# Side-chain substitutions in a minibinder against a Dabb family protein

The target is a Dabb family protein from *Aeromonas simiae*.

Target sequence: MIRQILLIEFAPATQSAEVAALRSAFLALPRQVPGVLSVECGIGDRPQEQGFSHSVLLTFADEAARLRCLNHPDRLALEAQLSRCTSRLAVFDYTLYPDDRVGTEQGG

Starting binder sequence: GPSPELSAEQEAEFQRLFLRFARDIAREASRERGGHHPYVFDFPAYRRAVAELLASSSMTIAEAVLEVARRQLRRYFRQ

The two are predicted to dock like this:
Amino acid sequence: MIRQILLIEFAPATQSAEVAALRSAFLALPRQVPGVLSVECGIGDRPQEQGFSHSVLLTFADEAARLRCLNHPDRLALEAQLSRCTSRLAVFDYTLYPDDRVGTEQGG
Amino acid sequence: GPSPELSAEQEAEFQRLFLRFARDIAREASRERGGHHPYVFDFPAYRRAVAELLASSSMTIAEAVLEVARRQLRRYFRQ
């Protein structure tokens, strides 16, 4: 499995409707792109006044799925929205190996 | 004085191109070393840098966006 982490700091002028539209676009990707296994969007639980306040975690079945997503028209449109409404964006991709994980399926 | 700004057409091309170029640069560098570095993008700074290149050169918008993407990612690939 491959994961992509995005941390988003929105531009000060970004409207809540733009944030909601971006969230909806990310959450739609699993239905649009074969091999996108999950998308999770978060708002930081703790005060984040000086930085990234929102997160996106994407999980891909394999590298082919990741590349299919990155080149998909809906992902490309989403990236234009990111460029328009964010000040800073942190991006980190990694392969999740079985040995890199200990836990339960429910996180409870 | 104030820095040059992107036109609406240039802004649309910035939005379409920057992250694509940045990903391609990062992927190519990762093949040489294996794995990925985290990247932090500062979009207002990149817009200003692109506008300045366009104002001071004969670069197309695509050339200027690519040059800024290369400059911003260069620090992540120094050995």

All structures and outcomes here are computed rather than measured, and real binding may differ.

## Round 1. F41H

On this prediction, F41H would make binding much weaker. Binder F41 lies in a strand, hydrogen-bonds backbone to backbone with target L89, and packs against target L89 and V91. With histidine, no reliable complex is predicted, probably because a polar ring suits this hydrophobic patch poorly. The starting design remains the parent sequence.

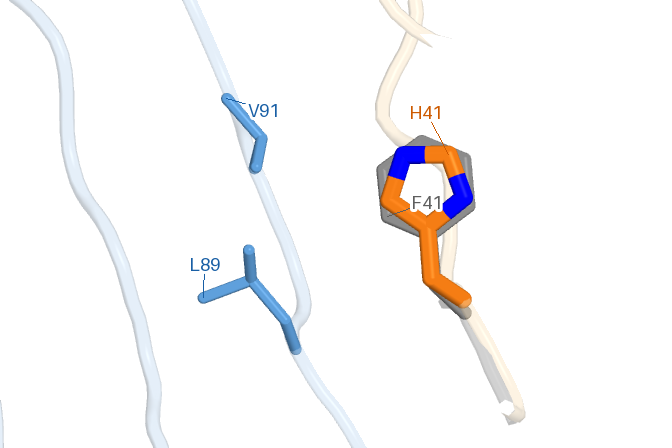
F41H beside target L89 and V91, with the old side chain in gray, the new one in orange and target residues in blue. Dashes in these pictures mark polar contacts in a single prediction; the text follows the consensus of the predictions, so the two can differ.

## Round 2. R23D, F43Y and P44E

The R23D/F43Y/P44E variant is predicted to be a far weaker binder than the parent sequence, which is kept. Binder R23 forms a salt bridge with target E79, binder F43 rests on target S83, T86 and L89, and binder P44 touches target S87. The variant cannot be placed with confidence. Aspartate may repel target E79, but its effect is not isolated.

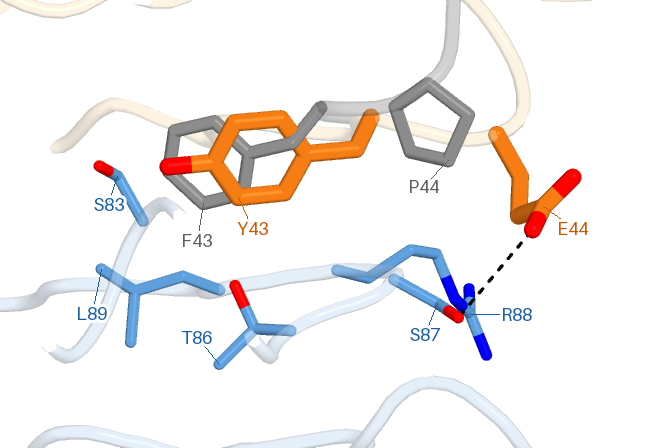
F43Y and P44E with target S83 and T86 to L89.

## Round 3. Q15N and R23F

Compared with the parent sequence, the binder carrying Q15N and R23F shows a large gain in predicted affinity. Both lie in the first helix. Binder N15 gives up target A80, keeps R84 and hydrogen-bonds to S83. Binder F23 loses arginine's salt bridge to target E79 and its hydrogen bond to the L70 backbone, and packs against L70, E79 and V91. Added nonpolar burial may outweigh the lost polar bonds, although either substitution could be responsible. Both are carried forward.

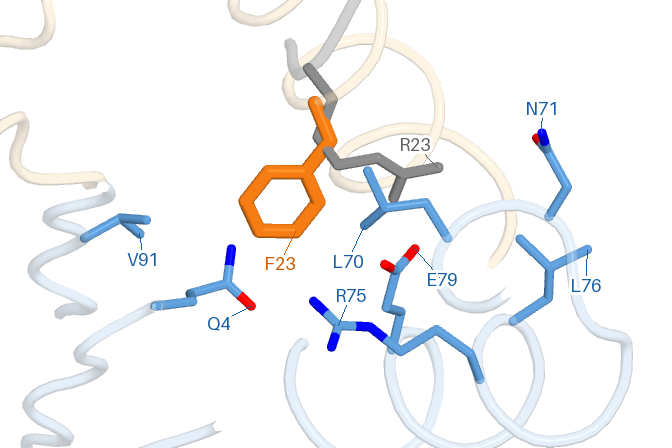
R23F among target residues including L70, E79 and V91.

## Round 4. L19A, P38E and R47Q

L19A, P38E and R47Q give a much worse predicted binder, and are discarded. In the parent sequence, L19 packs against target E79, L82 and L89, loop residue P38 meets target F92, and R47 hydrogen-bonds to the target S83 backbone. No dependable binding mode emerges for the variant. Shortening leucine to alanine plausibly leaves a hydrophobic gap, though all three changes may contribute.

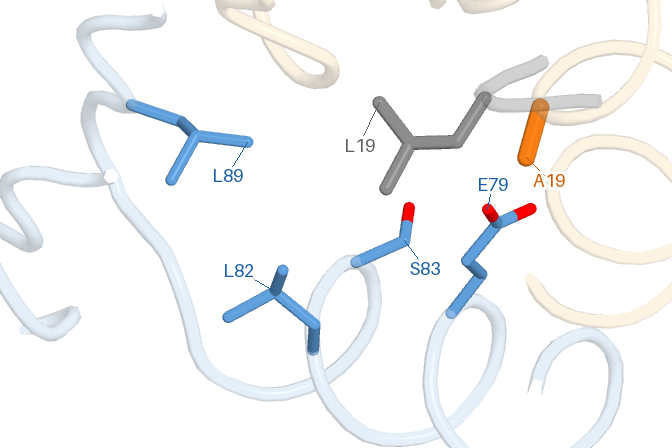
L19A laid onto the parent's pose, with target E79, L82, S83 and L89.

## Round 5. R16N, L19N and F43H

As modelled, R16N, L19N and F43H would weaken binding greatly, so the parent sequence stands. Binder R16 only grazes target A80, whereas binder L19 and F43 converge on target L89 from separate helices. The variant has no convincing bound arrangement, perhaps because both of these hydrophobic side chains become polar.

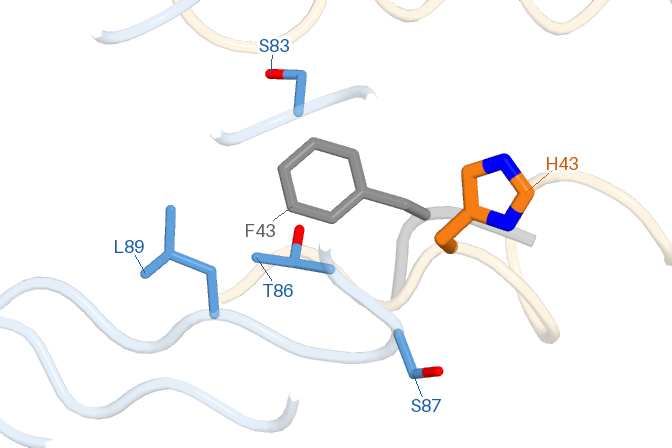
F43H near target S83, T86, S87 and L89.

## Round 6. F14L, P44V and R47K

The F14L/P44V/R47K variant is expected to bind far more weakly than the parent sequence, and is set aside. Binder position 14 loses a marginal contact with target S83, binder V44 only brushes target S87, and binder K47 lacks arginine's hydrogen bond to the target S83 backbone. Lysine may be too short to make it. Elsewhere, binder N15 and L19 lose contacts, and gains at binder R20 and A26 apparently do not compensate.

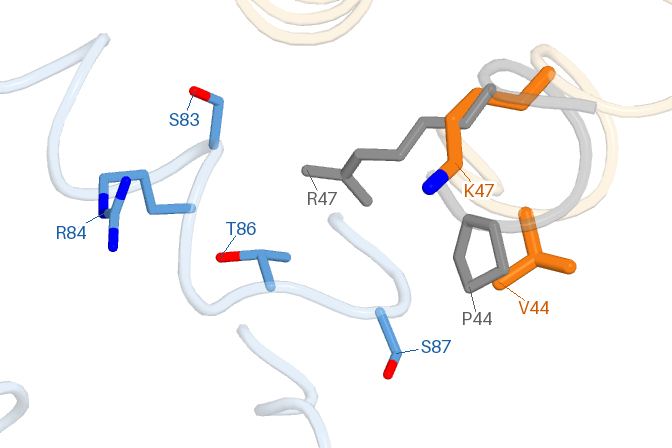
R47K and P44V with target S83, R84, T86 and S87.

## Round 7. Y39K and F41Q

Relative to the parent sequence, the binder carrying Y39K and F41Q shows a large loss of computed affinity. Binder Y39 and F41 pair with the backbones of target V91 and L89 and cover their side chains. The variant finds no well-defined position, which suggests that strand pairing needs nonpolar support here. Neither substitution is kept.

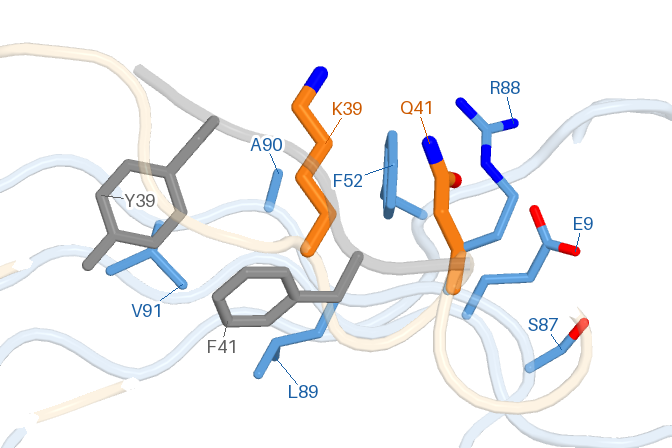
Y39K and F41Q laid onto the parent's pose, with target residues including S87 to V91.

## Round 8. L19N, Y39Q and F43L

For L19N, Y39Q and F43L, the prediction is a much worse binder. Binder N19 keeps target E79 but loses L82 and L89. Binder Q39 and L43 preserve their backbone hydrogen bonds, yet stop packing against target V91 and L89, respectively. Binder F41 also leaves the target L89 side chain, whose exposure may outweigh new contacts at binder F23 and A26. The parent sequence is unchanged.

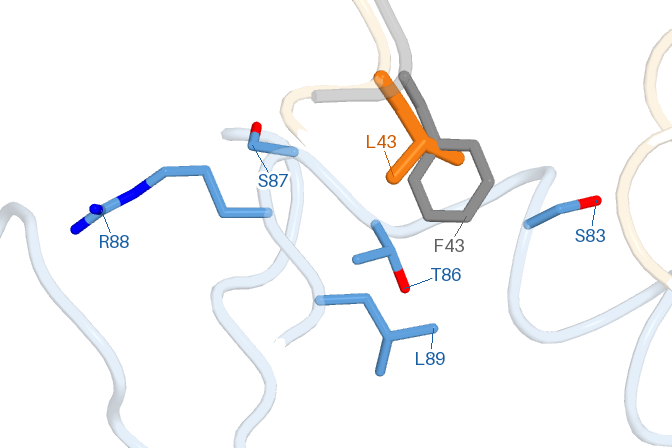
F43L beside target S83 and T86 to L89.

## Round 9. F14W, L19I and D42E

On this prediction, F14W, L19I and D42E would make binding far weaker, and none is retained. Binder W14 makes no lasting contact, while binder E42 packs against target R88. Binder I19 trades target L82 and L89 for S83, suggesting that shape matters as well as hydrophobicity. Binder N15 also loses its packing, and binder R47 its hydrogen bond to target S83.

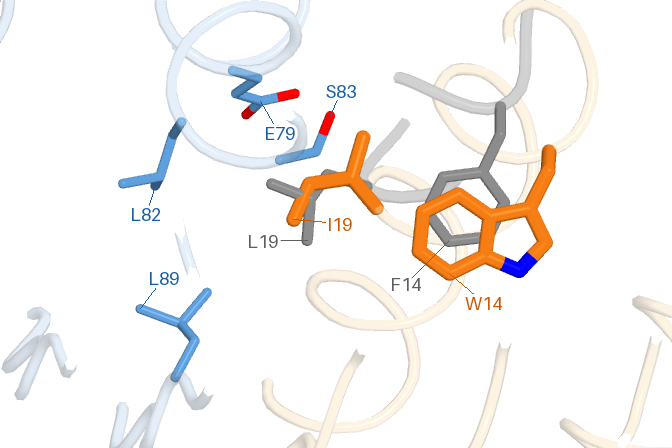
L19I and F14W with target E79, L82, S83 and L89.

## Round 10. F41I

The F41I variant is predicted to be a stronger binder than the parent sequence, and replaces it. Binder I41 keeps the backbone hydrogen bond to target L89 but lacks the ring's packing against L89 and V91. Binder N15 loses its hydrogen bond to target S83, and binder F43 its contact with target L89. These losses do not explain the gain; isoleucine's preference for β-strands is one possible reason.

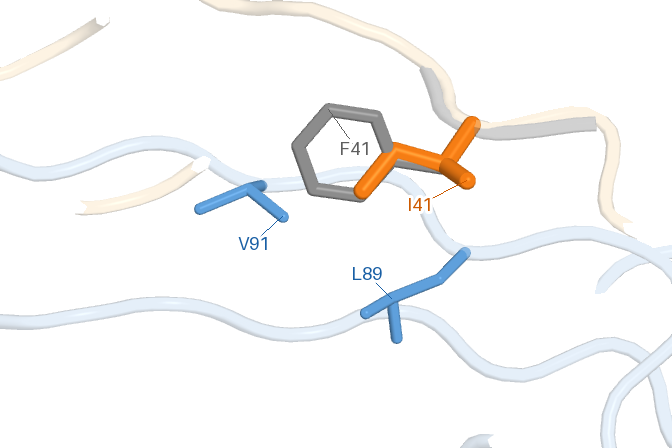
F41I beside target L89 and V91.

## Round 11. A12E

Compared with the parent sequence, the binder carrying A12E shows essentially no change in predicted affinity. Alanine at this first-helix position has no persistent partner, whereas glutamate forms a salt bridge with target R84. Such a pair may barely repay the cost of displacing water. The parent sequence keeps alanine.

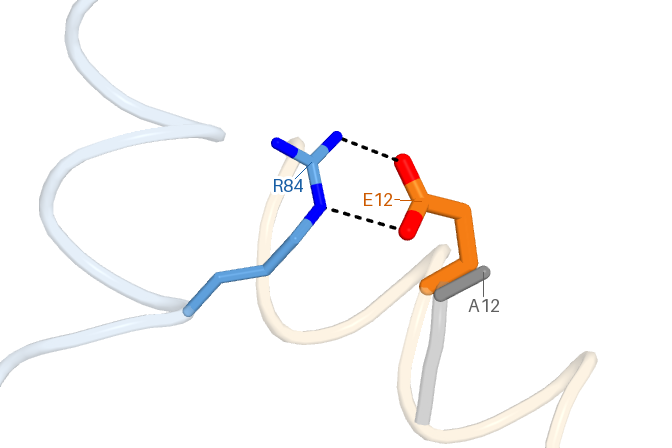
A12E and target R84.

## Round 12. R27K

R27K leaves modelled binding about the same, and is not adopted. Both side chains reach from the first helix to form a salt bridge with target E63, which may explain the tolerance. Lysine packs against target E63 instead of L67 and approaches the like-charged target R66, with little apparent net effect.

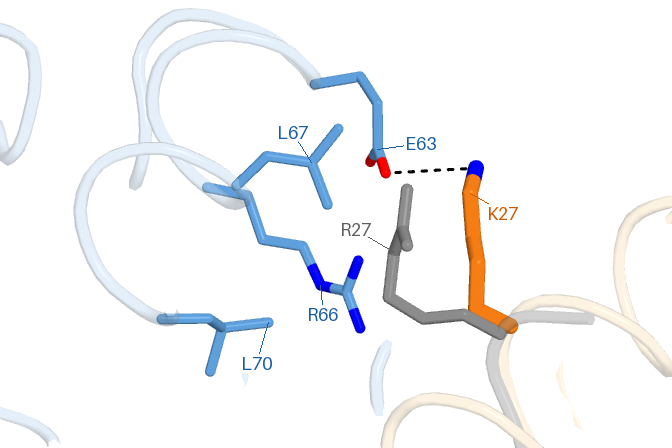
R27K among target E63, R66, L67 and L70.

## Round 13. L19W and I41V

As computed, L19W and I41V would make binding much weaker, so both are dropped. Binder W19 keeps leucine's partners, adds target S83 and hydrogen-bonds to the target E79 backbone. Binder V41 retains its pairing with target L89. The contacts do not account for the loss; tryptophan could be too bulky, or valine too small.

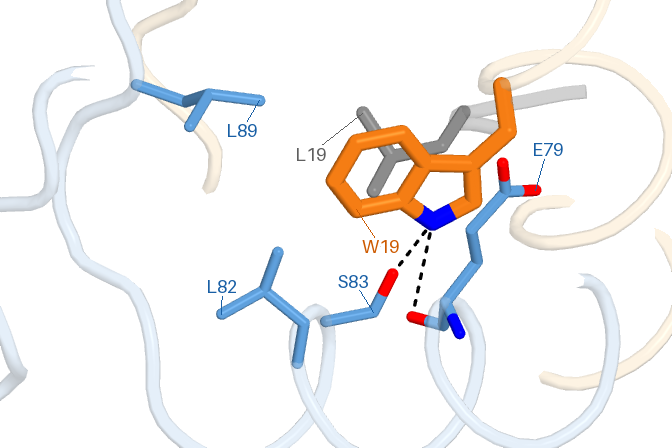
L19W with target E79, L82, S83 and L89.

## Round 14. H37Y, D42N and F43D

The H37Y/D42N/F43D variant is a far weaker predicted binder than the parent sequence, which stays. Binder position 37 remains peripheral, and binder N42 packs against target R88. Binder D43 loses phenylalanine's packing against target S83, T86 and S87, along with the backbone bond to S87. The binder shifts, and its N15 leaves target S83 and R84. A small charged residue may be unable to anchor the second helix.

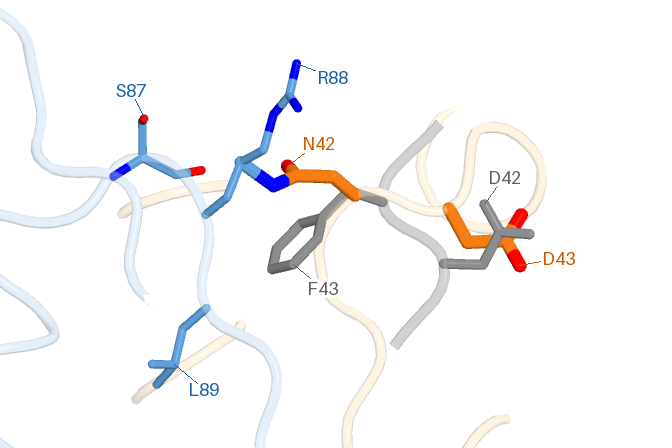
F43D and D42N with target S87, R88 and L89, the parent binder laid onto the new pose.

## Round 15. N15Y, Y39V and P44H

Against the parent sequence, the binder carrying N15Y, Y39V and P44H shows a large drop in expected affinity. Binder Y15 loses target R84, binder V39 keeps only its backbone bond to target V91, and binder H44 scarcely reaches target S87. Binder L19 also separates from target L82 and L89. The cost may be spread over several sites, and none of the substitutions is kept.

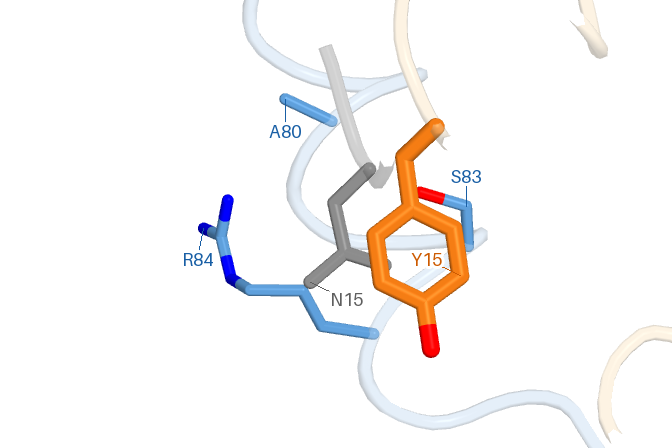
N15Y near target A80, S83 and R84.

## Round 16. F23Y, V40Q and F43W

F23Y, V40Q and F43W yield a much worse binder in the prediction, leaving the parent sequence in place. Binder F23 lies against target L70, E79 and V91, binder V40 against target R88 and A90, and binder F43 against target S83, T86 and S87. The variant has no trustworthy docked structure. Each replacement adds both size and polarity, which these sites may not accommodate.

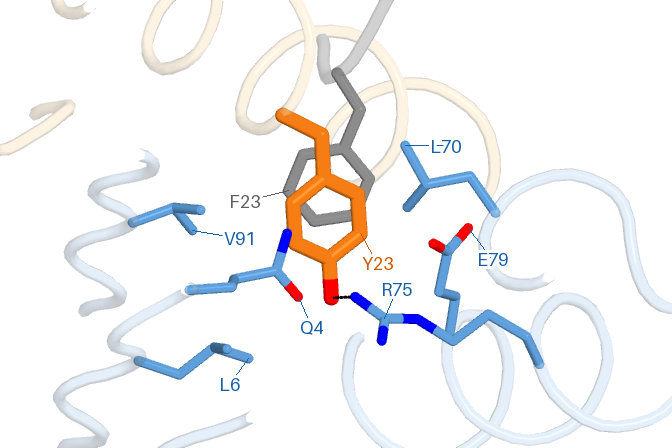
F23Y among target Q4, L6, L70, R75, E79 and V91.

## Round 17. A8P and N15D

On this prediction, A8P and N15D would make binding no different, and neither is carried forward. Binder position 8 makes no stable target contact with either residue. Binder D15 packs against target S83 and R84 as asparagine does, perhaps because their shapes are similar. New hydrogen bonds from binder D15 and R47 to target S83 bring no evident benefit.

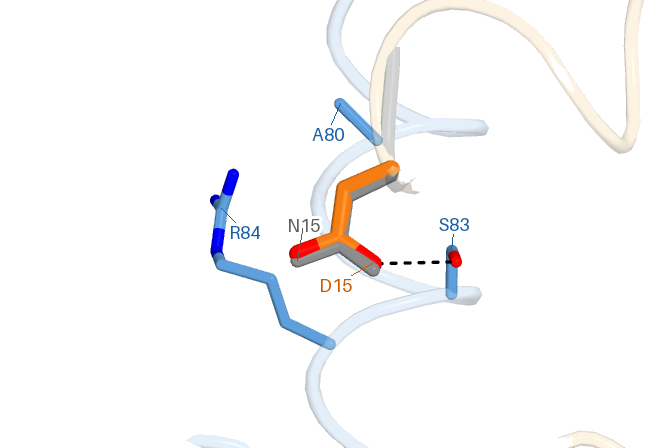
N15D near target A80, S83 and R84.

## Round 18. R20P, R33H and H36S

The R20P/R33H/H36S variant is predicted to be a stronger binder than the parent sequence. In the first helix, binder P20 exchanges arginine's hydrogen bond to target N71 for packing against target L76, while binder position 33 still has no regular partner. In the loop, binder S36 replaces histidine's packing against target D93 with a hydrogen bond to its backbone. The nonpolar contact or the new bond could help, although proline usually strains a helix and no substitution is isolated. All three are kept.

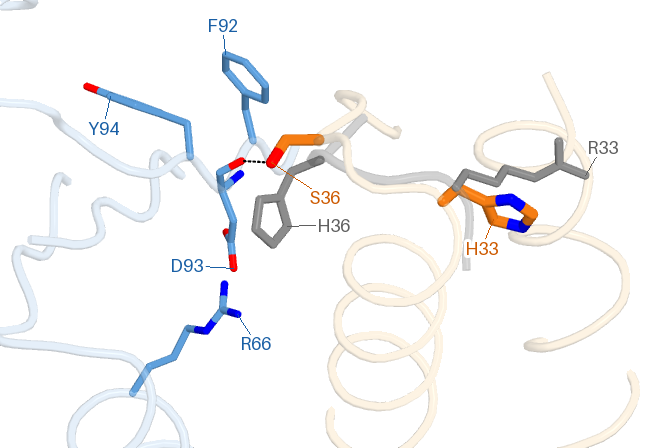
H36S and R33H with target R66, F92, D93 and Y94.

## The resulting design and the target's preferences

The best design carries Q15N, R20P, R23F, R33H, H36S and F41I. Its interface is confidently modelled, and its predicted binding is far stronger than that of the starting design.

Final binder sequence: GPSPELSAEQEAEFNRLFLPFAFDIAREASREHGGSHPYVIDFPAYRRAVAELLASSSMTIAEAVLEVARRQLRRYFRQ

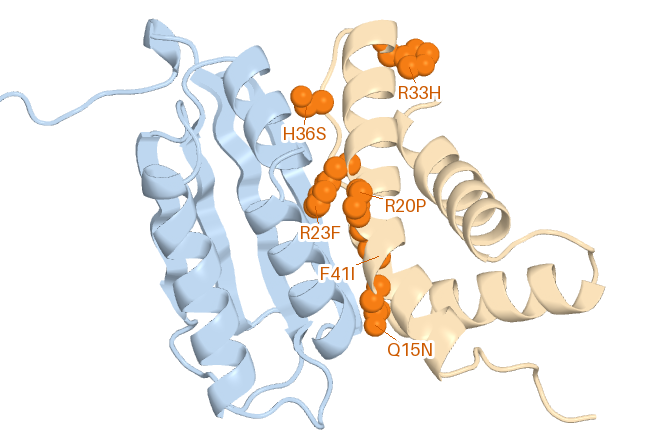
The final complex, with the target in pale blue, the binder in pale orange and side chains that differ from the start as orange spheres.

The predictions favor a binder whose positions 39, 41 and 43 pair with the backbones of target V91, L89 and S87 and carry largely hydrophobic side chains. The clearest evidence is at binder position 41, where isoleucine improves on phenylalanine and histidine fares far worse; in the final complex, I41 also packs against target L89. Binder Y39, V40 and F43 appear worth preserving, although their replacements are tested only alongside other changes.

In the binder's first helix, the predictions favor leucine at 19, against target L82 and L89, and phenylalanine at 23, against target L70 and V91, again on evidence from combined substitutions. Around this core, they are consistent with a compact polar residue at binder position 15, a positive charge at 27, serine at 36, proline at 20, 38 and 44, and arginine at 47.

The predictions argue against polar or charged replacements in the hydrophobic core, and for caution about enlarging binder positions 19, 23 and 43. Extra salt bridges or hydrogen bonds near target S83 and R84 do not necessarily raise predicted affinity.